Target: ACT domain-containing protein from Methanococcaceae.

Target sequence: MEEEKFYVTQALSESEVFGKLRMLIAENVSGLYNLTVKNSLNHKFYSIKFVVKTKSENYAKLCELLQKNEIILVNCYELLFPSYKISINGDAENCLTVQKELLEILMEYGSVPIKSKLSSDEFIKGSLEIIVTNKDPSNCIKFLEIMRKNKDMEYKITPIAENEL

Starting binder: DKKILEIMEEIAQAAFVVVDMVQDAIENLKEDVEYEIRRASGKDKKRLKIGLKILERLEEVLDKMLDDLFDLLKKISKALKQ

All structures and outcomes here were computed, and none was confirmed by experiment.

## Design 1: Val33Met + Glu36Gln

In the binder's first helix, Val33 rested against the target's Phe123, and Glu36 lay near its like-charged Asp121 and Glu122. Val33Met + Glu36Gln left predicted affinity about the same, so the starting design remained the running best. Gln36 hydrogen-bonded to the target backbone at Ser120 and Asp121, but Met33 lost Phe123, so a gain and a loss may have cancelled.

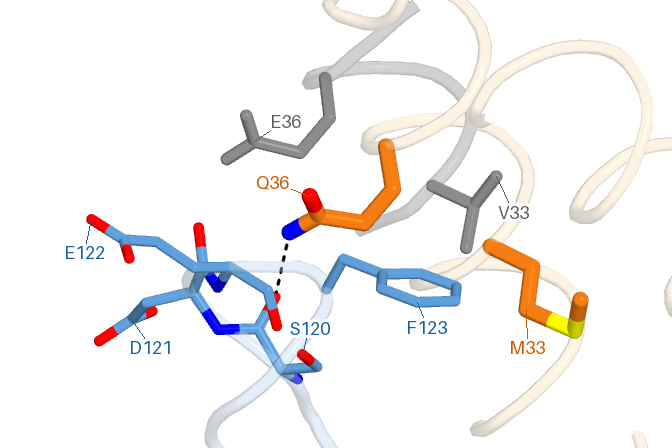
Val33Met + Glu36Gln near target Ser120, Asp121, Glu122 and Phe123, with old side chains gray, new ones orange and target residues blue. Each close-up shows one of several predicted models, with close polar atoms joined by dashes; the text goes by what most predictions agree on, which may be fewer bonds.

## Design 2: Leu52Trp

Leu52, in the second helix, only grazed target Phe123. Leu52Trp made little difference to predicted binding and was dropped. The tryptophan found no lasting partner on the target, which suggests its extra bulk went unused.

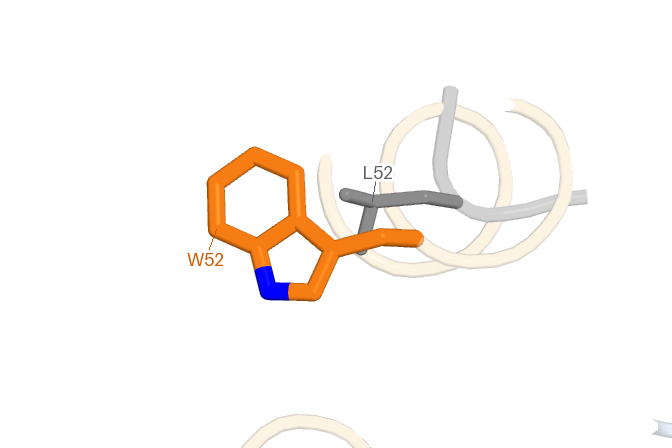
Leu52Trp, with no target residue near enough to draw.

## Design 3: Ala14Thr

Ala14, in the first helix, just reached Met107 on a target helix. Ala14Thr was predicted to improve binding and became the running best. Threonine packed against that methionine, probably because the slightly larger side chain filled space that alanine left open.

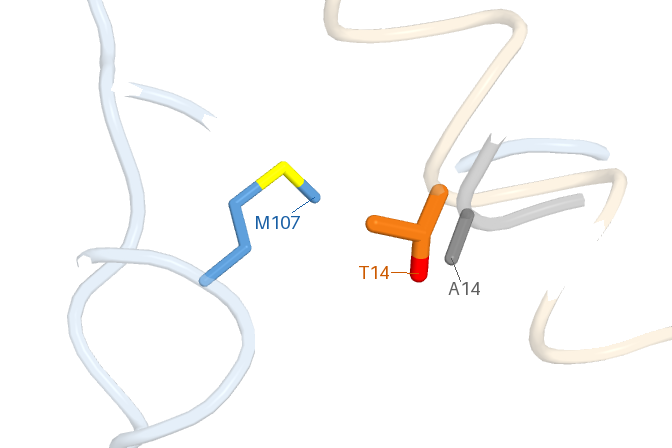
Ala14Thr beside target Met107.

## Design 4: Asp20Leu + Leu29Tyr

On the first helix, Asp20 hydrogen-bonded to target Gln10 and formed a salt bridge with Lys49, while Leu29 touched target Leu118 and Ser119. With Asp20Leu + Leu29Tyr, predicted affinity was far lower. Tyr29 added target Ser120 and Phe123, but Leu20 could make neither polar bond, and binder Asp24 also lost its bridge to Lys49. Stripping that lysine of its partners is the likelier cause, though neither mutation was tested alone.

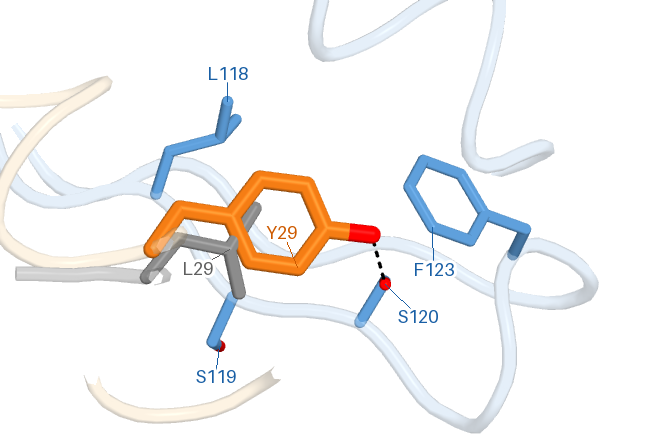
Leu29Tyr with target Leu118, Ser119, Ser120 and Phe123.

## Design 5: Glu27Tyr + Gly51Ser + Asp63Leu

Glu27 lightly touched target Lys38; on the second helix, Gly51 skimmed target Phe123 and Asp63 lay against target Leu41. Glu27Tyr + Gly51Ser + Asp63Leu was predicted to impair binding. Leu63 kept its neighbor, but Tyr27 and Ser51 held no contact. The binder shifted, and its Thr14 and Val17 left target Met107, which may explain the decline.

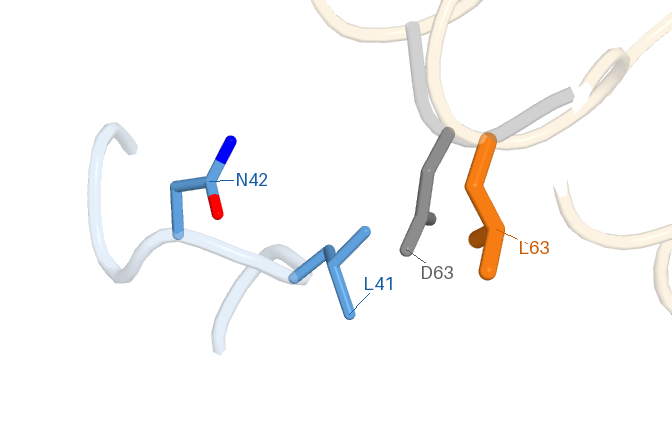
Asp63Leu beside target Leu41 and Asn42.

## Design 6: Val22Leu + Gly51Leu

Val22, in the first helix, sat against Gln99 and Lys100 of the target helix, and Gly51 brushed target Phe123. Predicted affinity was lower for Val22Leu + Gly51Leu. Neither leucine settled on the target, and the binder again shifted and lost Met107. Added bulk at either site may have disturbed the fit.

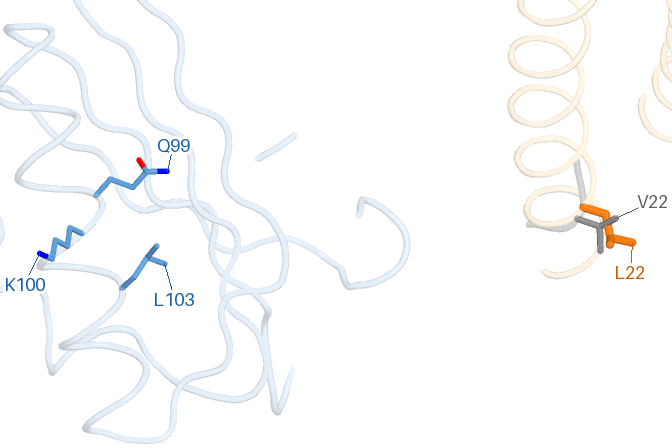
Val22Leu near target Gln99, Lys100 and Leu103.

## Design 7: Asn28Asp + Leu48Gln

In the running best, neither Asn28 (first helix) nor Leu48 (second) touched the target consistently. Asn28Asp + Leu48Gln gave higher predicted affinity, and both mutations were carried forward. Asp28 still made no stable contact, and Gln48 only grazed target Glu122 and Phe123, so their own contacts explain little. The benefit may have been indirect: binder Phe16, Arg47 and Lys81 picked up target Val74, Glu122 and Glu70, respectively.

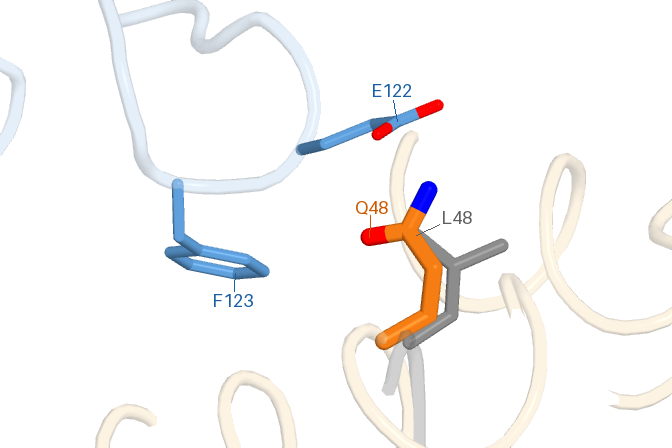
Leu48Gln near target Glu122 and Phe123.

## Design 8: Val22Trp

Val22Trp replaced the valine lying against target Gln99 and Lys100. This single mutation was predicted to impair binding. The tryptophan touched target Leu96 and Lys100, while the contacts recently gained by binder Arg47 and Lys81 disappeared. A large ring here probably altered how the whole binder sat.

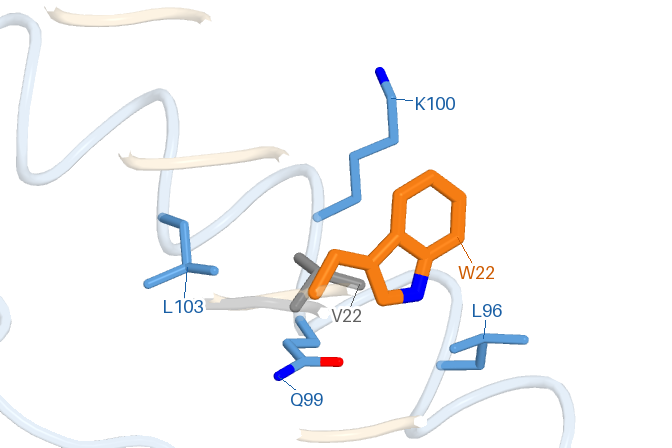
Val22Trp among target Leu96, Gln99, Lys100 and Leu103.

## Design 9: Phe16Ser + Asp67Trp

Phe16, in the first helix, covered target Leu12, Phe45 and Val74; Asp67, in the second, hydrogen-bonded to target Asn42 and touched Lys44. Phe16Ser + Asp67Trp lowered predicted affinity. Ser16 retained only Val74, and Trp67 lay on Lys44 and Phe45 without the hydrogen bond. Either the reduced hydrophobic cover or the missing bond could be responsible.

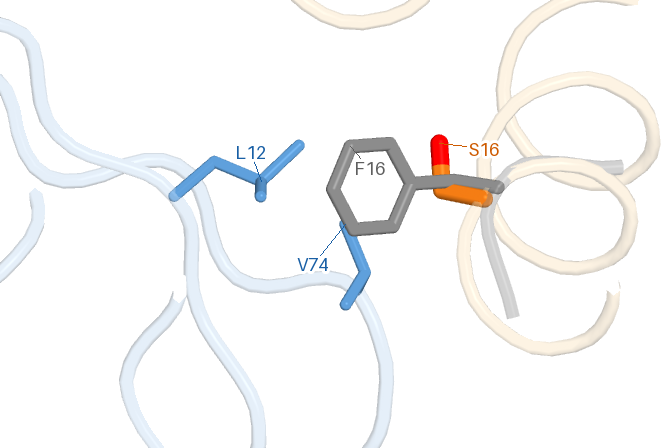
Phe16Ser near target Leu12 and Val74, with the old binder overlaid on the new pose.

## Design 10: Glu36Tyr + Met65Glu + Asp67Glu

Glu36 by now had no consistent partner. On the second helix, Met65 grazed target Lys100, and Asp67 engaged target Asn42 and Lys44. Glu36Tyr + Met65Glu + Asp67Glu was predicted to improve binding and became the running best. Tyr36 packed against and hydrogen-bonded to target Glu122, Glu67 kept the Asn42 bond while reaching target Phe45, and Glu65 made no lasting contact. A neutral donor beside an acidic loop and a longer reach at 67 are both plausible reasons, but neither was isolated.

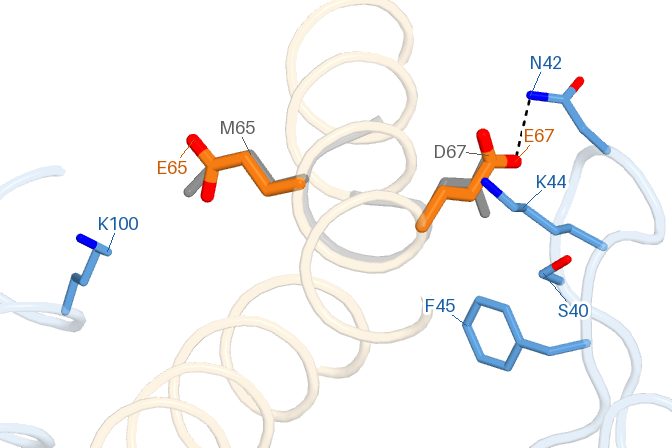
Met65Glu + Asp67Glu with target Ser40, Asn42, Lys44, Phe45 and Lys100.

## Design 11: Arg39Lys

Arg39, in the first helix, had no regular contact with the target. Predicted affinity was essentially unchanged by Arg39Lys, which was not kept. Lysine also went unpartnered and preserved the charge, so there was probably little to alter.

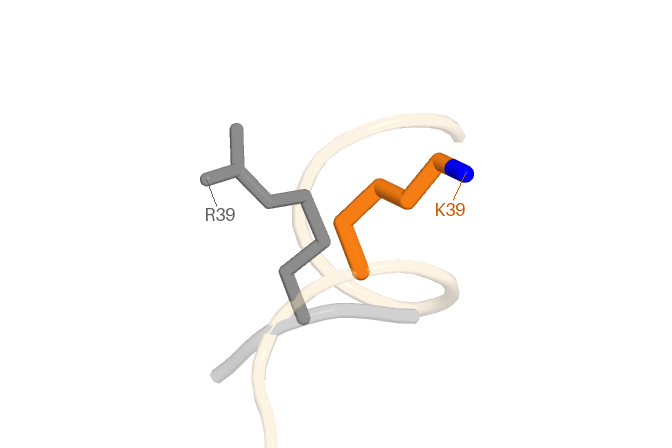
Arg39Lys, with no target residue within drawing range.

## Design 12: Val22Trp + Glu27Gln

Val22 still touched target Gln99 and Lys100, and Glu27 now formed a salt bridge with target Lys38. For Val22Trp + Glu27Gln, predicted affinity was lower. Trp22 added a hydrogen bond to Gln99, but neutral Gln27 gave up the bridge, and binder Ala25 lost target Leu118. Both bulk and lost charge may have contributed.

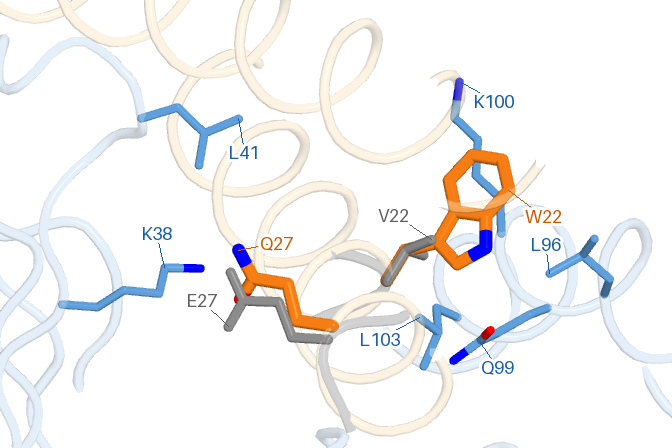
Val22Trp + Glu27Gln with target Lys38, Leu41, Gln99 and Lys100.

## Design 13: Val22Trp + Ala25Gly

Ala25 lay on target Leu118, one helical turn from Val22 and its target neighbors Gln99 and Lys100. Val22Trp + Ala25Gly was predicted to impair binding. Trp22 hydrogen-bonded to the backbone of target Leu96, while Gly25 scarcely reached Leu118. Any room freed by glycine apparently failed to compensate, and glycine also tends to destabilize helices.

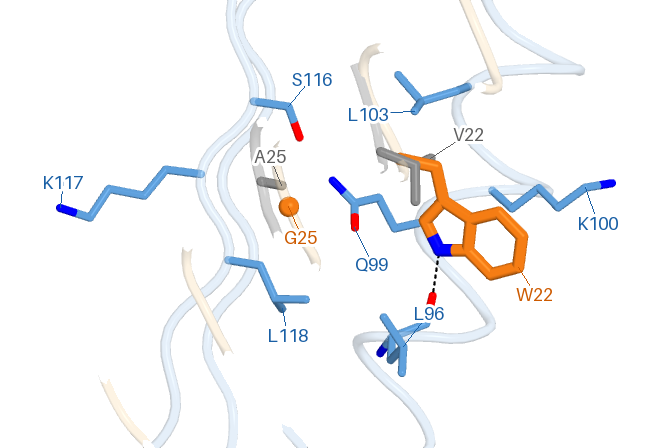
Val22Trp + Ala25Gly with target Leu96, Gln99, Lys100 and Leu118.

## Design 14: Asp20Ser + Gln48Ile + Phe70Asp

Asp20 bonded to target Gln10 and Lys49, Gln48 touched target Phe123, and Phe70, in the second helix, nestled among target Leu12, Glu14, Lys44 and Phe45. Asp20Ser + Gln48Ile + Phe70Asp gave much lower predicted affinity. On the target, Ser20 bonded to Ser47 instead, Ile48 moved to Glu122, and Asp70 kept only Lys44. The likely costs were the lost salt bridge and a charge replacing a ring on a partly hydrophobic patch.

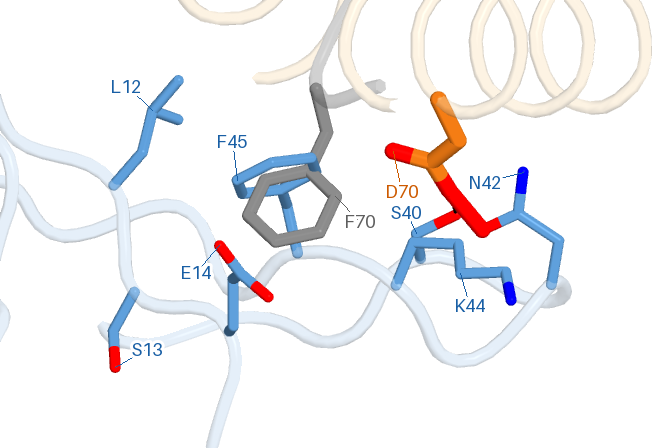
Phe70Asp with target Leu12, Glu14, Lys44 and Phe45.

## Design 15: Val22Trp + Arg39Lys + Gly51Arg

Val22 met target Gln99 and Lys100, Arg39 had no partner, and Gly51 skimmed target Phe123. Together, Val22Trp + Arg39Lys + Gly51Arg were predicted to impair binding. Trp22 and Arg51 hydrogen-bonded to the target backbone at Leu96 and Glu122, respectively, but binder Val18 and Arg47 lost packing. The new bonds seemingly could not offset a poorer fit.

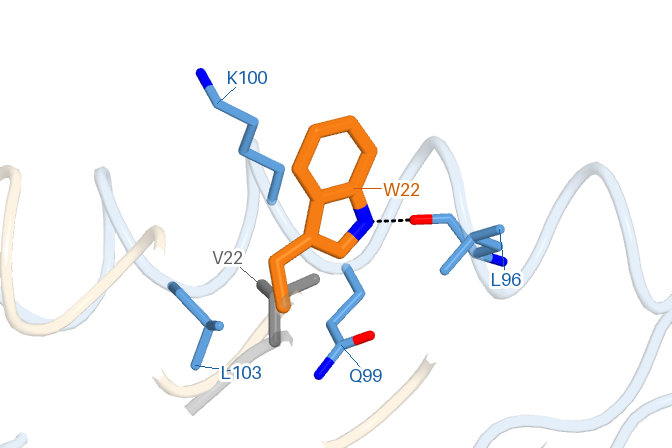
Val22Trp beside target Leu96, Gln99, Lys100 and Leu103.

## Design 16: Val22Trp + Lys45Arg + Gly51Arg

Lys45, in the second helix, held no target contact, while Val22 and Gly51 had the same neighbors as before. Predicted affinity was lower with Val22Trp + Lys45Arg + Gly51Arg. Trp22 again bonded to target Leu96, Arg51 lay on target Phe123, and Arg45 stayed free. Binder Leu29 and Arg47 lost contacts, again consistent with tryptophan unsettling the fit.

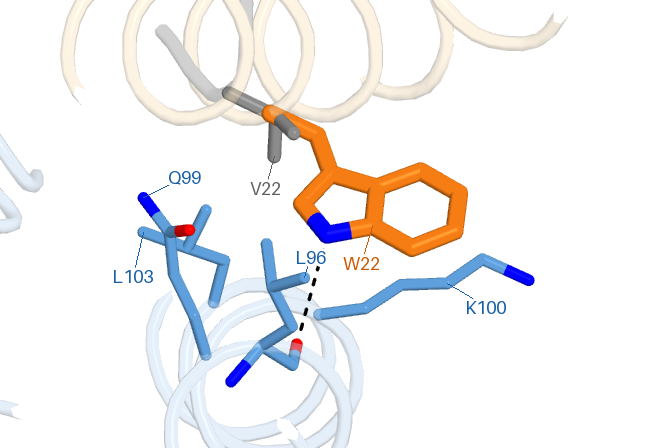
Val22Trp facing target Leu96, Gln99, Lys100 and Leu103.

## What the predictions favor

Design 10 was the overall best, carrying Ala14Thr + Asn28Asp + Glu36Tyr + Leu48Gln + Met65Glu + Asp67Glu. Its predicted affinity was far higher than the starting binder's, and its interface was modelled with confidence.

Final binder: DKKILEIMEEIAQTAFVVVDMVQDAIEDLKEDVEYYIRRASGKDKKRQKIGLKILERLEEVLDKELEDLFDLLKKISKALKQ

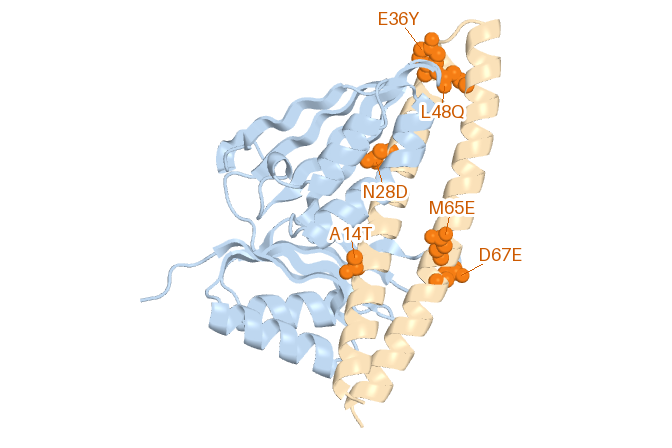
The final complex, with the target pale blue, the binder pale orange and mutated side chains as orange spheres.

The predictions favor a first helix with compact side chains against the target helix: threonine at 14, the only isolated gain, and valine at 22. Binder Val17, Val18 and Met21 extend that packing, though they were never varied. Aromatic rings at binder positions 16 and 70 appear to suit target Leu12 and Phe45, while acids at 20, 24 and 27 pair with the target's Lys49 or Lys38. At the target's loops, the best combination placed binder Tyr36 by Glu122, Gln48 by Phe123 and Glu67 by Asn42.

The clearest thing to avoid is bulk at binder position 22, where predicted affinity fell even when new hydrogen bonds formed. Replacing Asp20 also looks risky, since both large declines included it, albeit alongside other mutations. Larger residues at 51 appeared only in combinations predicted to impair binding, so glycine remains the safer choice there.